# Changes at a minibinder's interface with a DUF952 domain protein

## The starting design and how it sits

The target is a DUF952 domain-containing protein from Acuticoccus; the sequence used may be one domain of it. The binder is a minibinder of 89 residues. Every structure and every binding outcome described here comes from computation, not from an experiment.

Target sequence: MYKLLRPTELATFVTKWTFEGSEDDVRDGFIHLSTEGQMSGTLEKHFSRDSNIFALDCSLLIGTAKLVWEPSRGGQLFPHLYRPLQMSDVRAIIPLPGKIWPVAI

Starting binder sequence: GEDEEEEESYFLIIMDPDDDGEYEIRLELFHGEDDEEEREEGELRVKSERERRELLKALVEVLIELEVQGKSHEEVFEALMEFMRRFRR

Computed backbone of the complex, before any changes:
């Protein structure tokens, strides 16, 4: 279970120790998360023009009441967090590899 | 590029939440091709949540700076290890 952050978002998160959400998260009213299997699709669709993305391991959220699995684009269930993300929810910070990013279409 | 070697390094910062009196931050670098991975690691334990927060913030700020500059994960790992050594004293 991961949150994908841009560099500026991660910098703010470690300063404030809480994360209120990216633009899309604030607009939608919850924090968008991705499973390991959903991560490359999320990168292609929402981060195709970004570089230096960080994946935050949020597996501690699994089974908590504020984490809700809901249909999104394409009908697949995605994890949505209905509160701010706290740094204490994060087990690891993973700068994504320098591999070739999927080309945005 | 003329160098066709594609060596992947995966880096992560691990925050272990289960220590009551001591808090640990671990750095891990996975380095390998194909099915074989080599793992290097370092750790620093601090006495309070405030110290862990300060350490993590500093590590992440360095991490971000180097990643934006296009440094390799190996270069990032070594820089963070050096920072942790100085923080530990």
């Amino acid at each position: 279970m991961y949150k994908l952050l841009r560099p500026t978002e991660l910098a703010t998160f470690v300063t404030k120790w809480t994360f209120e959400g990216s633009e899309d998260d604030v607009r939608d009213g919850f924090i968008h998360l991705s499973t390991e299997g959903q991560m490359s699709g999320t990168l292609e669709k929402h981060f195709s023009r970004d570089s230096n993305i960080f994946a935050l391991d949020c597996s501690l959220l699994i089974g908590t009441a504020k984490l809700v699995w809901e249909p999104s684009r394409g009908g697949q269930l995605f994890p949505h967090l209905y509160r701010p993300l706290q740094m204490s929810d994060v087990r690891a910070i993973i700068p994504l590899p320098g591999k070739i990013w999927p080309v945005a279409i | 590029g003329e160098d066709e070697e594609e060596e992947e390094s995966y880096f992560l910062i691990i925050m272990d939440p289960d220590d009551d009196g001591e808090y640990e931050i671990r750095l891990e670098l996975f380095h390998g091709e194909d099915d074989e991975e080599e793992r290097e690691e370092g750790e620093l334990r601090v006495k309070s949540e405030r110290e862990r927060r300060e350490l993590l913030k500093a590590l992440v700020e360095v991490l971000i700076e180097l990643e934006v500059q296009g440094k390799s994960h190996e270069e990032v790992f070594e820089a963070l290890m050096e920072f942790m050594r100085r923080f530990r004293r």

The starting design is modelled against the target with two main elements. The first is strand 1, where the binder's Tyr10, Phe11 and Leu12 lie against the target's Pro97, Pro95 and Ile94 in turn. The backbone of the binder's Ile13 hydrogen-bonds with the backbone of the target's Ile93, and Met15, in the loop that follows, does the same with Arg91 while its side chain covers Val90 to Ile93.

The second element is helix 1. Its Leu56, Val60, Leu63, Ile64 and Val68 meet a largely greasy target surface that includes Pro7, Leu10, Ala11, Val14, Trp17, Phe54 and Met87. Arg53, Lys57 and Glu67 add longer, charged side chains. On helix 2, His73 touches the target's Pro95 and Pro97 and hydrogen-bonds to the backbone of Leu96.

Each round below introduces changes into the best design so far, called the reference. At the outset, the reference is the starting design.

## Round 1: Ser9→Ala

Ser9 sits in the loop just before strand 1 of the binder. In the reference it makes no lasting contact with the target. The change removes a small polar hydroxyl and leaves a smaller, nonpolar side chain.

Introduced into the reference, Ser9→Ala is predicted to produce no net change in binding to the target. Ala9 also stays clear of the target, which probably explains why so small a trim goes unnoticed. The reference remains the starting design.

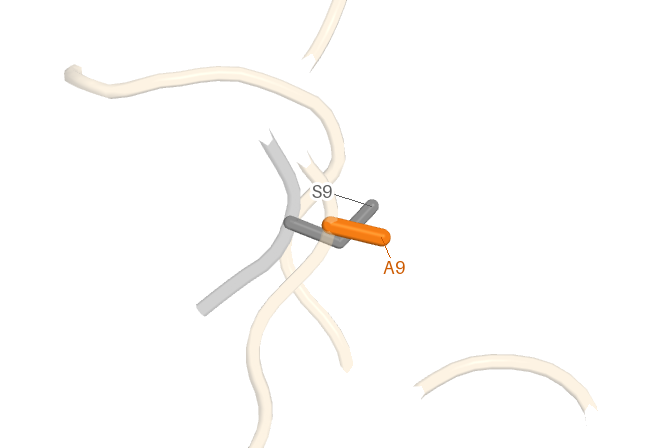
Close-up of Ser9→Ala, with the old side chain in gray and the new one in orange; target residues are blue in these views, but none is close enough to be drawn here. These views use one predicted model apiece and draw its polar contacts as dashes; a bond that most other predictions lack is treated as absent in the text.

## Round 2: Glu49→Asp and Arg53→Phe

Both positions are on the binder's helix 1. Glu49 only grazes the target's Trp17, while Arg53 lies against Trp17 and its side chain hydrogen-bonds to the backbone of Thr15. One change shortens an acid; the other swaps a long, charged side chain for an aromatic one.

After Glu49→Asp and Arg53→Phe, the binder is predicted to bind more loosely. Asp49 no longer reaches the target. Phe53 covers Trp17, Met87 and Ser88, but the hydrogen bond to Thr15 is gone, as are the contacts of Leu56 with Trp17 and Val68 with Pro7. Phe cannot replace the lost hydrogen bond, which may contribute, though this round cannot divide the effect between the two changes. Neither is carried forward.

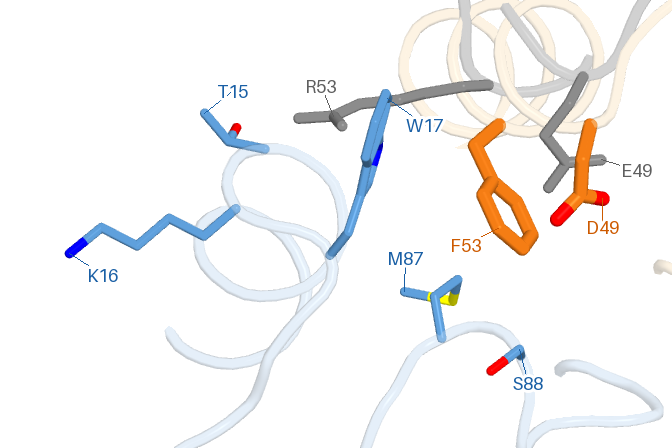
Close-up of Arg53→Phe and Glu49→Asp, with the target's Thr15, Lys16, Trp17, Met87 and Ser88.

## Round 3: Arg53→Tyr

The reference still has Arg53, resting on the target's Trp17 and hydrogen-bonded to the backbone of Thr15. Tyr is aromatic like Phe, but it carries a polar hydroxyl.

The predicted effect of Arg53→Tyr is that binding gets neither stronger nor weaker. Tyr53 touches Trp17 and Met87, and its side chain hydrogen-bonds to the backbone of Ser88 instead of Thr15. Two contacts elsewhere disappear: Leu63 with Pro95 and His73 with Pro97. The new hydrogen bond may offset what is lost. The reference keeps Arg53.

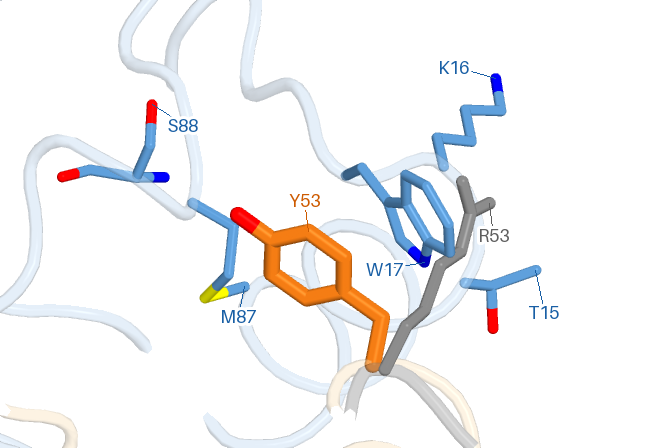
Close-up of Arg53→Tyr, with the target's Thr15, Lys16, Trp17, Met87 and Ser88.

## Round 4: Phe11→Tyr

Phe11, on the binder's strand 1, lies against the target's Pro95. The change keeps the aromatic ring and adds a hydroxyl.

The target is predicted to associate with the Tyr11 variant as readily as with the reference. Tyr11 still covers Pro95, so the ring appears to do much the same job with or without the hydroxyl. On helix 1, Leu56 gains a contact with Val14, while Leu63 loses Pro95 and Glu67 loses both Phe54 and Pro95. The reference keeps Phe11.

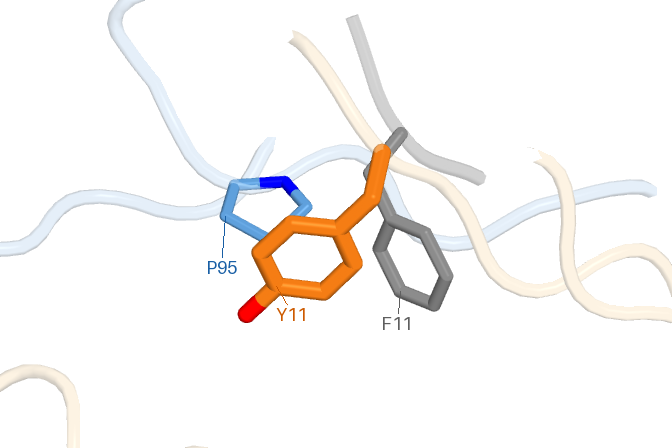
Close-up of Phe11→Tyr, with the target's Pro95.

## Round 5: Arg53→Gln

Position 53 is changed again, from the Arg that touches the target's Trp17 and hydrogen-bonds to the backbone of Thr15. Gln is shorter and uncharged, yet still polar.

Introduced into the reference, Arg53→Gln is predicted to produce no net change in binding to the target. Gln53 keeps the contact with Trp17 but not the hydrogen bond to Thr15. The positive charge and that hydrogen bond therefore seem dispensable here, at least in the model. Arg53 stays in the reference.

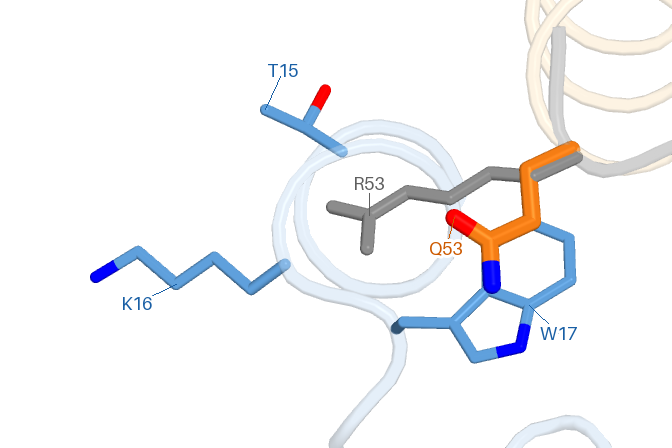
Close-up of Arg53→Gln, with the target's Thr15, Lys16 and Trp17.

## Round 6: Glu49→Asp

This change appeared earlier alongside Arg53→Phe and is now made alone. Glu49 makes only a marginal contact with the target's Trp17, and Asp carries the same charge on a shorter side chain.

After Glu49→Asp, the binder is predicted to bind as before. Asp49 falls short of the target, and Met15 loses its contact with Ala92. Since the original contact was so slight, losing it probably costs little. The earlier loss is therefore not explained by Glu49→Asp on its own; it points to Arg53→Phe or to the pairing. Glu49 stays.

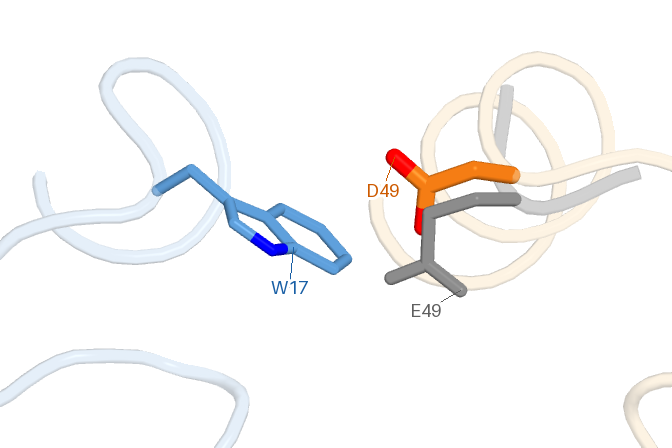
Close-up of Glu49→Asp, with the target's Trp17.

## Round 7: Tyr10→Arg

Tyr10, near the start of the binder's strand 1, lies against the target's Pro97. The change replaces an aromatic side chain with a long, positively charged one.

The predicted effect of Tyr10→Arg is that binding gets stronger. Yet Arg10 settles into no lasting contact with the target, and His73 also lets go of Pro97. The listed contacts shrink while the prediction improves, so they do not explain the gain. Tyr10→Arg is carried forward, and the reference now has Arg10.

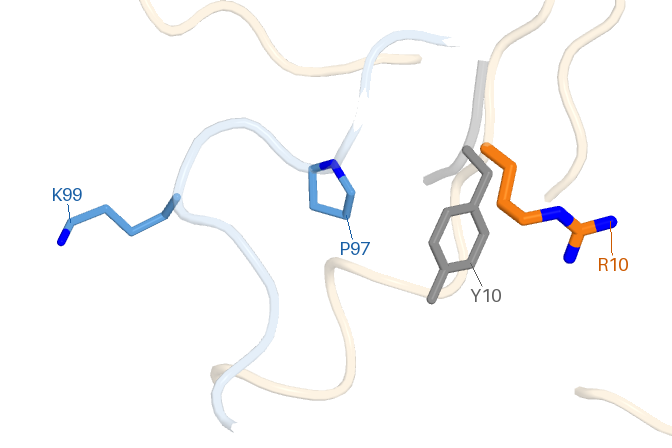
Close-up of Tyr10→Arg, with the target's Pro97 and Lys99.

## Round 8: Met81→Lys

Met81 is on the binder's helix 2 and has no lasting contact with the target. The change puts a positive charge where there was a greasy side chain.

The target is predicted to associate with the Lys81 variant less readily than with the reference. Lys81 does not touch the target either, and no other contact is altered, so the interface gives no reason for the loss. An effect within the binder itself is possible but not shown. The reference keeps Met81.

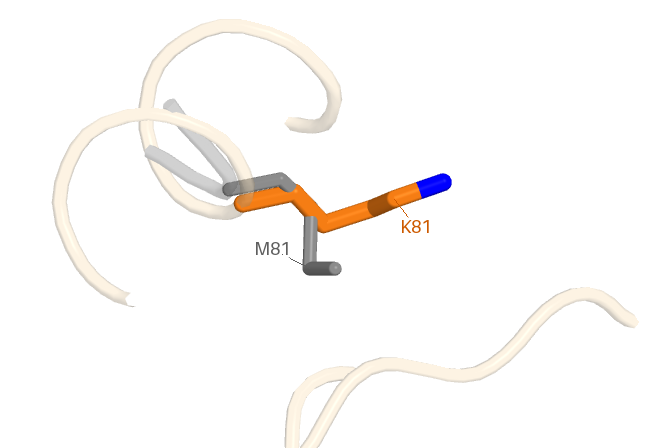
Close-up of Met81→Lys, with no target residue close enough to be drawn.

## Round 9: Phe11→Leu and Phe30→Arg

Phe11 again starts out against the target's Pro95. Phe30, on the binder's strand 2, makes no lasting contact with the target. The first change trades an aromatic side chain for a smaller greasy one; the second trades an aromatic side chain for a charged one.

Introduced into the reference together, Phe11→Leu and Phe30→Arg are predicted to produce a gain in binding to the target. Leu11 still covers Pro95, and Arg30 remains away from the target. Leu evidently suffices to keep the greasy contact, but the gain cannot be assigned to either change. Both are carried forward, joining Arg10 in the reference.

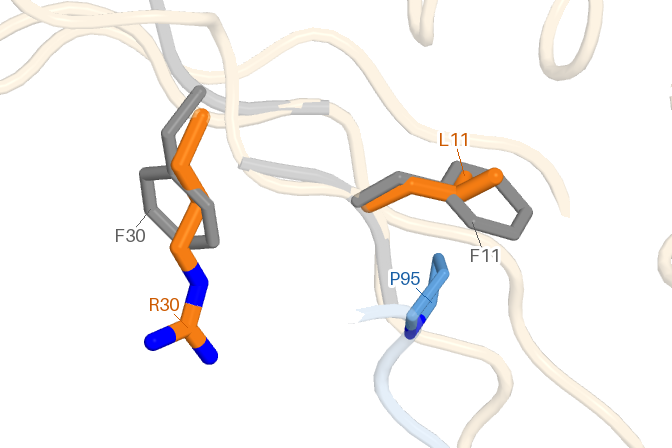
Close-up of Phe11→Leu and Phe30→Arg, with the target's Pro95.

## Round 10: Val68→Ala

Val68, towards the end of the binder's helix 1, lies against the target's Pro7. Ala is also nonpolar but smaller.

After Val68→Ala, the binder is predicted to bind as before. Ala68 loses Pro7 and only brushes Asn52, while Glu67 loses Pro95. The contact with Pro7 is probably a minor one, since giving it up has no predicted cost. The reference keeps Val68.

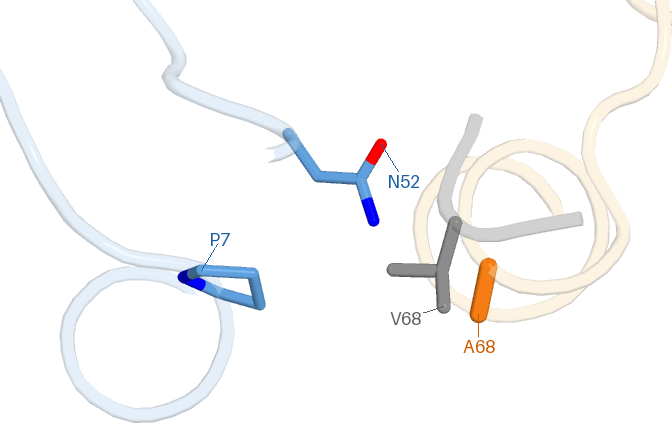
Close-up of Val68→Ala, with the target's Pro7 and Asn52.

## Round 11: Glu67→Ser

Glu67, also on helix 1, touches the target's Phe54 and Pro95. Ser is much shorter and has no charge.

The predicted effect of Glu67→Ser is that binding gets neither stronger nor weaker. Ser67 keeps Phe54 but no longer reaches Pro95, as its smaller size would suggest. Neither the negative charge nor the full length of Glu appears to be needed. The reference keeps Glu67.

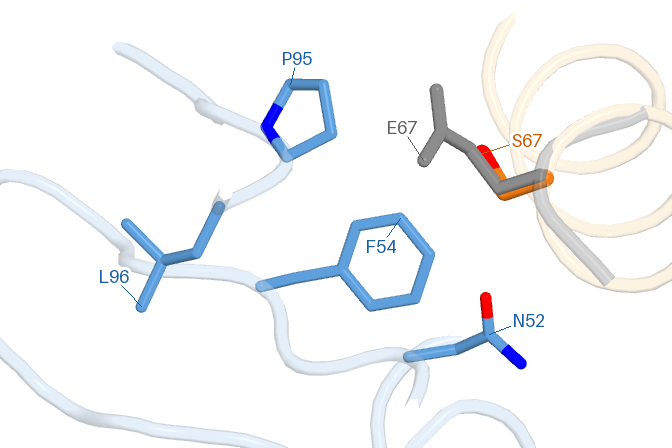
Close-up of Glu67→Ser, with the target's Asn52, Phe54, Pro95 and Leu96.

## Round 12: Leu11→Arg

The reference now has Leu11 on strand 1, against the target's Pro95. The change puts a long, positively charged side chain in its place.

The target is predicted to associate with the Arg11 variant far less readily than with the reference. Arg11 leaves Pro95 and makes only fleeting contact with Ile94, Trp101 and Val103. Leu12 shifts from Ile94 to Pro95, and Met15 loses Ala92 and Ile93. A charged side chain is likely a poor substitute for a greasy one against proline, and the neighbouring contacts are disturbed too. Leu11 stays.

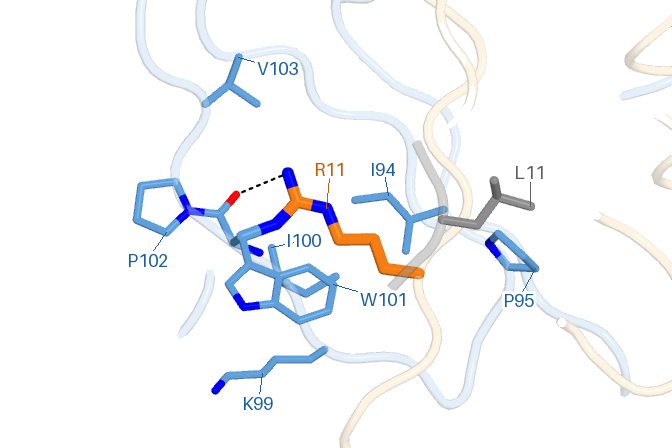
Close-up of Leu11→Arg, with the target's Ile94, Pro95, Lys99, Ile100, Trp101, Pro102 and Val103.

## Round 13: Ser9→Ala and Val68→Glu

Ser9 has no lasting contact with the target, and Val68 lies against Pro7. Here the small loop change is combined with a negative charge on helix 1.

Introduced into the reference, Ser9→Ala and Val68→Glu are predicted to produce no net change in binding to the target. Ala9 remains free of the target. Glu68 loses Pro7 and barely meets Asn52, and Glu67 loses Pro95. With so little contact at position 68, even a charge may be tolerated. Neither change is carried forward.

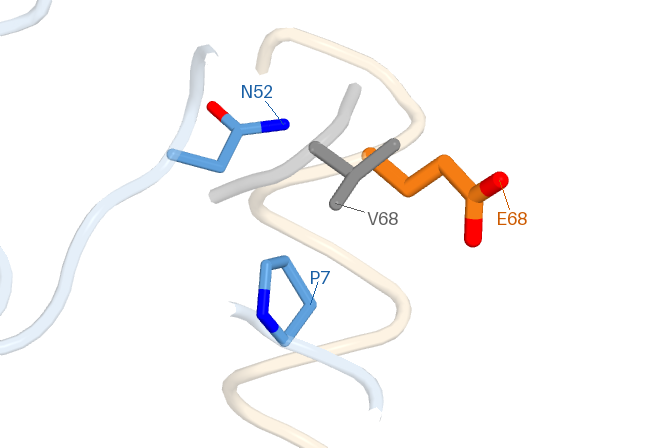
Close-up of Val68→Glu, with the target's Pro7 and Asn52.

## Round 14: Arg53→Met

Arg53 still rests on the target's Trp17 and hydrogen-bonds to the backbone of Thr15. Met is long and flexible but uncharged and greasy.

After Arg53→Met, the binder is predicted to bind as before. Met53 covers Trp17 and Met87, while the hydrogen bond to Thr15 is lost and Leu56 lets go of Trp17. The added greasy contact may make up for the missing polar one. Arg53 stays.

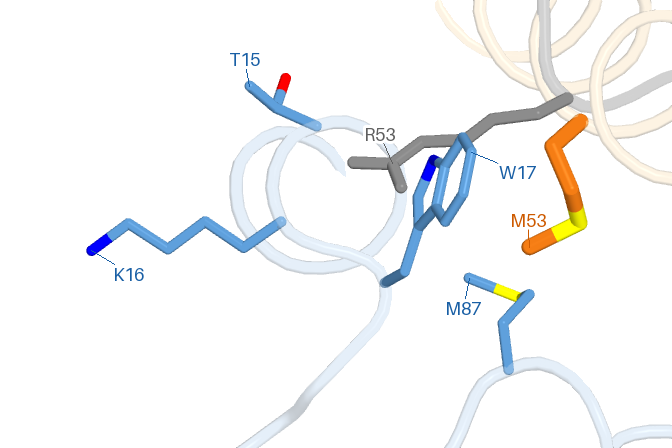
Close-up of Arg53→Met, with the target's Thr15, Lys16, Trp17 and Met87.

## Round 15: Val60→Met and Glu67→Tyr

Both positions are on helix 1. Val60 touches the target's Leu10 and Val14; Glu67 touches Phe54 and Pro95. Each change installs a larger side chain, and the second also replaces a charge with an aromatic ring.

The predicted effect of Val60→Met and Glu67→Tyr is that binding gets neither stronger nor weaker. Met60 keeps Val14 and trades Leu10 for Ile93, while Tyr67 keeps Pro95 and trades Phe54 for Pro97. Arg10 gains Pro102, and Ile13 gains side-chain contacts with Ile93 and Pro95; Met15 loses Ala92 and Lys57 loses Val14. Gains and losses may cancel, but the two changes cannot be separated. The reference is unchanged.

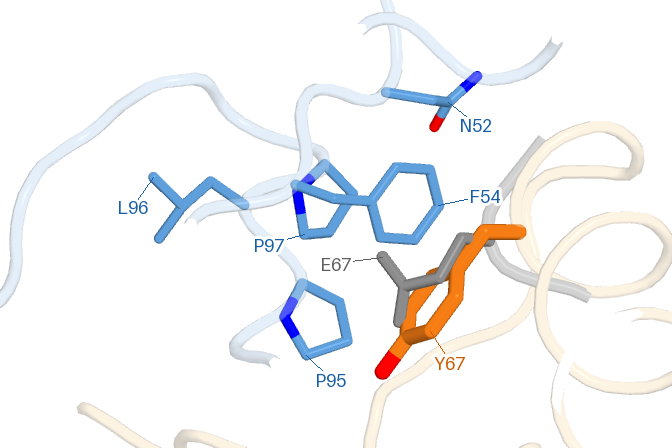
Close-up of Glu67→Tyr, with the target's Asn52, Phe54, Pro95, Leu96 and Pro97.

## Round 16: Arg53→Pro

Arg53, with its contact to the target's Trp17 and its hydrogen bond to Thr15, is changed to the one residue whose side chain closes back onto its own backbone.

The target is predicted to associate with the Pro53 variant less readily than with the reference. Pro53 still touches Trp17, Arg52 now does too, and Glu8 gains Pro97; the hydrogen bond to Thr15 and the contact between the binder's Pro17 and the target's Leu60 are lost. Because Gln and Met also lose that hydrogen bond without a predicted penalty, the likelier culprit is proline's poor fit within a helix. Arg53 stays.

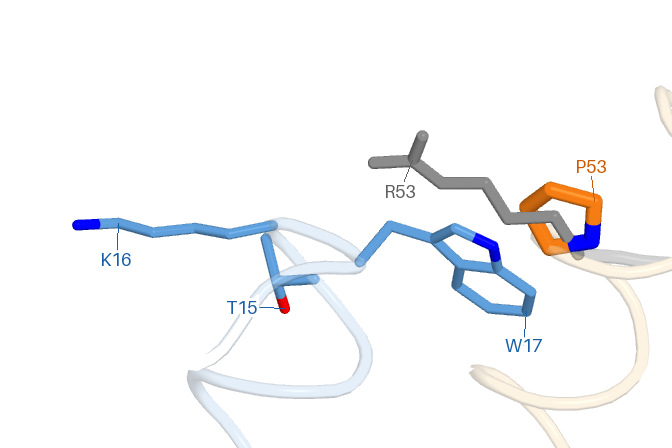
Close-up of Arg53→Pro, with the target's Thr15, Lys16 and Trp17.

## Round 17: Lys57→Arg

Lys57, on helix 1, touches the target's Val14 and Thr15. Arg keeps the positive charge on a bulkier end group.

Introduced into the reference, Lys57→Arg is predicted to produce no net change in binding to the target. Arg57 keeps Thr15 but loses Val14. Retaining the charge and a similar length probably makes this a mild swap. Lys57 stays.

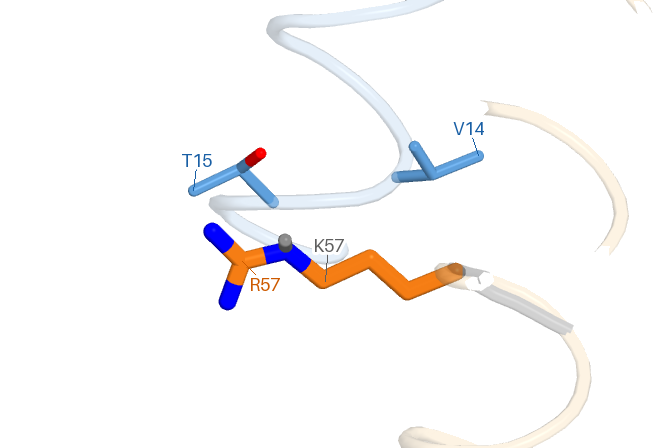
Close-up of Lys57→Arg, with the target's Val14 and Thr15.

## The best design

The best design overall carries three changes from the start: Tyr10→Arg, Phe11→Leu and Phe30→Arg. It is predicted to bind far more strongly than the starting design, and its modelled interface is confident.

Final binder sequence: GEDEEEEESRLLIIMDPDDDGEYEIRLELRHGEDDEEEREEGELRVKSERERRELLKALVEVLIELEVQGKSHEEVFEALMEFMRRFRR

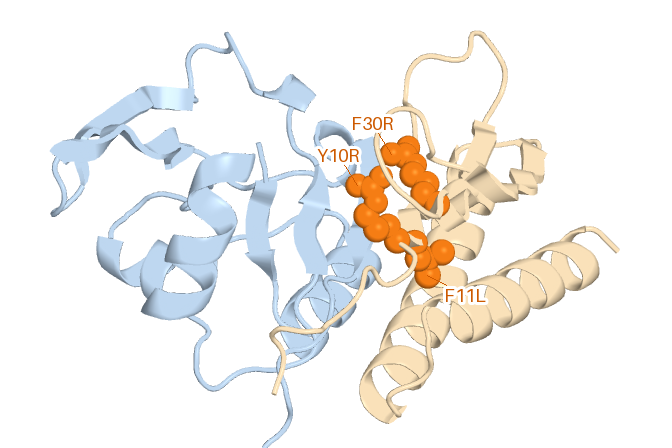
The whole final complex, with the target in pale blue, the binder in pale orange and the side chains that differ from the start as orange spheres.

## What this target wants from a binder

The predictions favor a greasy side chain at position 11 of the binder, facing the target's Pro95. Phe, Tyr and Leu all hold that contact, whereas Arg loses it and carries the largest predicted penalty. Leu arrives with a predicted gain, but Phe30→Arg arrives with it, so its advantage over Phe is unproven.

Around that point, the final model relies on Leu12 and Met15, the backbone pairing of Ile13 and Met15 with the target's Ile93 and Arg91, and the greasy helix residues Leu56, Val60, Leu63 and Ile64. Keeping these nonpolar suits the surface they meet, though this rests mostly on contacts: only Val60 is changed, to another greasy residue and in company.

Position 53 favors a side chain that covers the target's Trp17 without disturbing the helix. Arg, Tyr, Gln and Met are predicted to be equivalent, so the hydrogen bond to Thr15 looks optional. Proline is best avoided, and Phe is doubtful, having been tried only with Glu49→Asp.

Positions 67 and 68 look forgiving, as does Lys57 when its charge is kept. Away from the contacts, care is still needed: the predictions favor Arg at position 10 but not Lys at position 81, although neither touches the target steadily. A positive charge is therefore neither good nor bad in itself here; its position matters, and the contacts alone do not say why.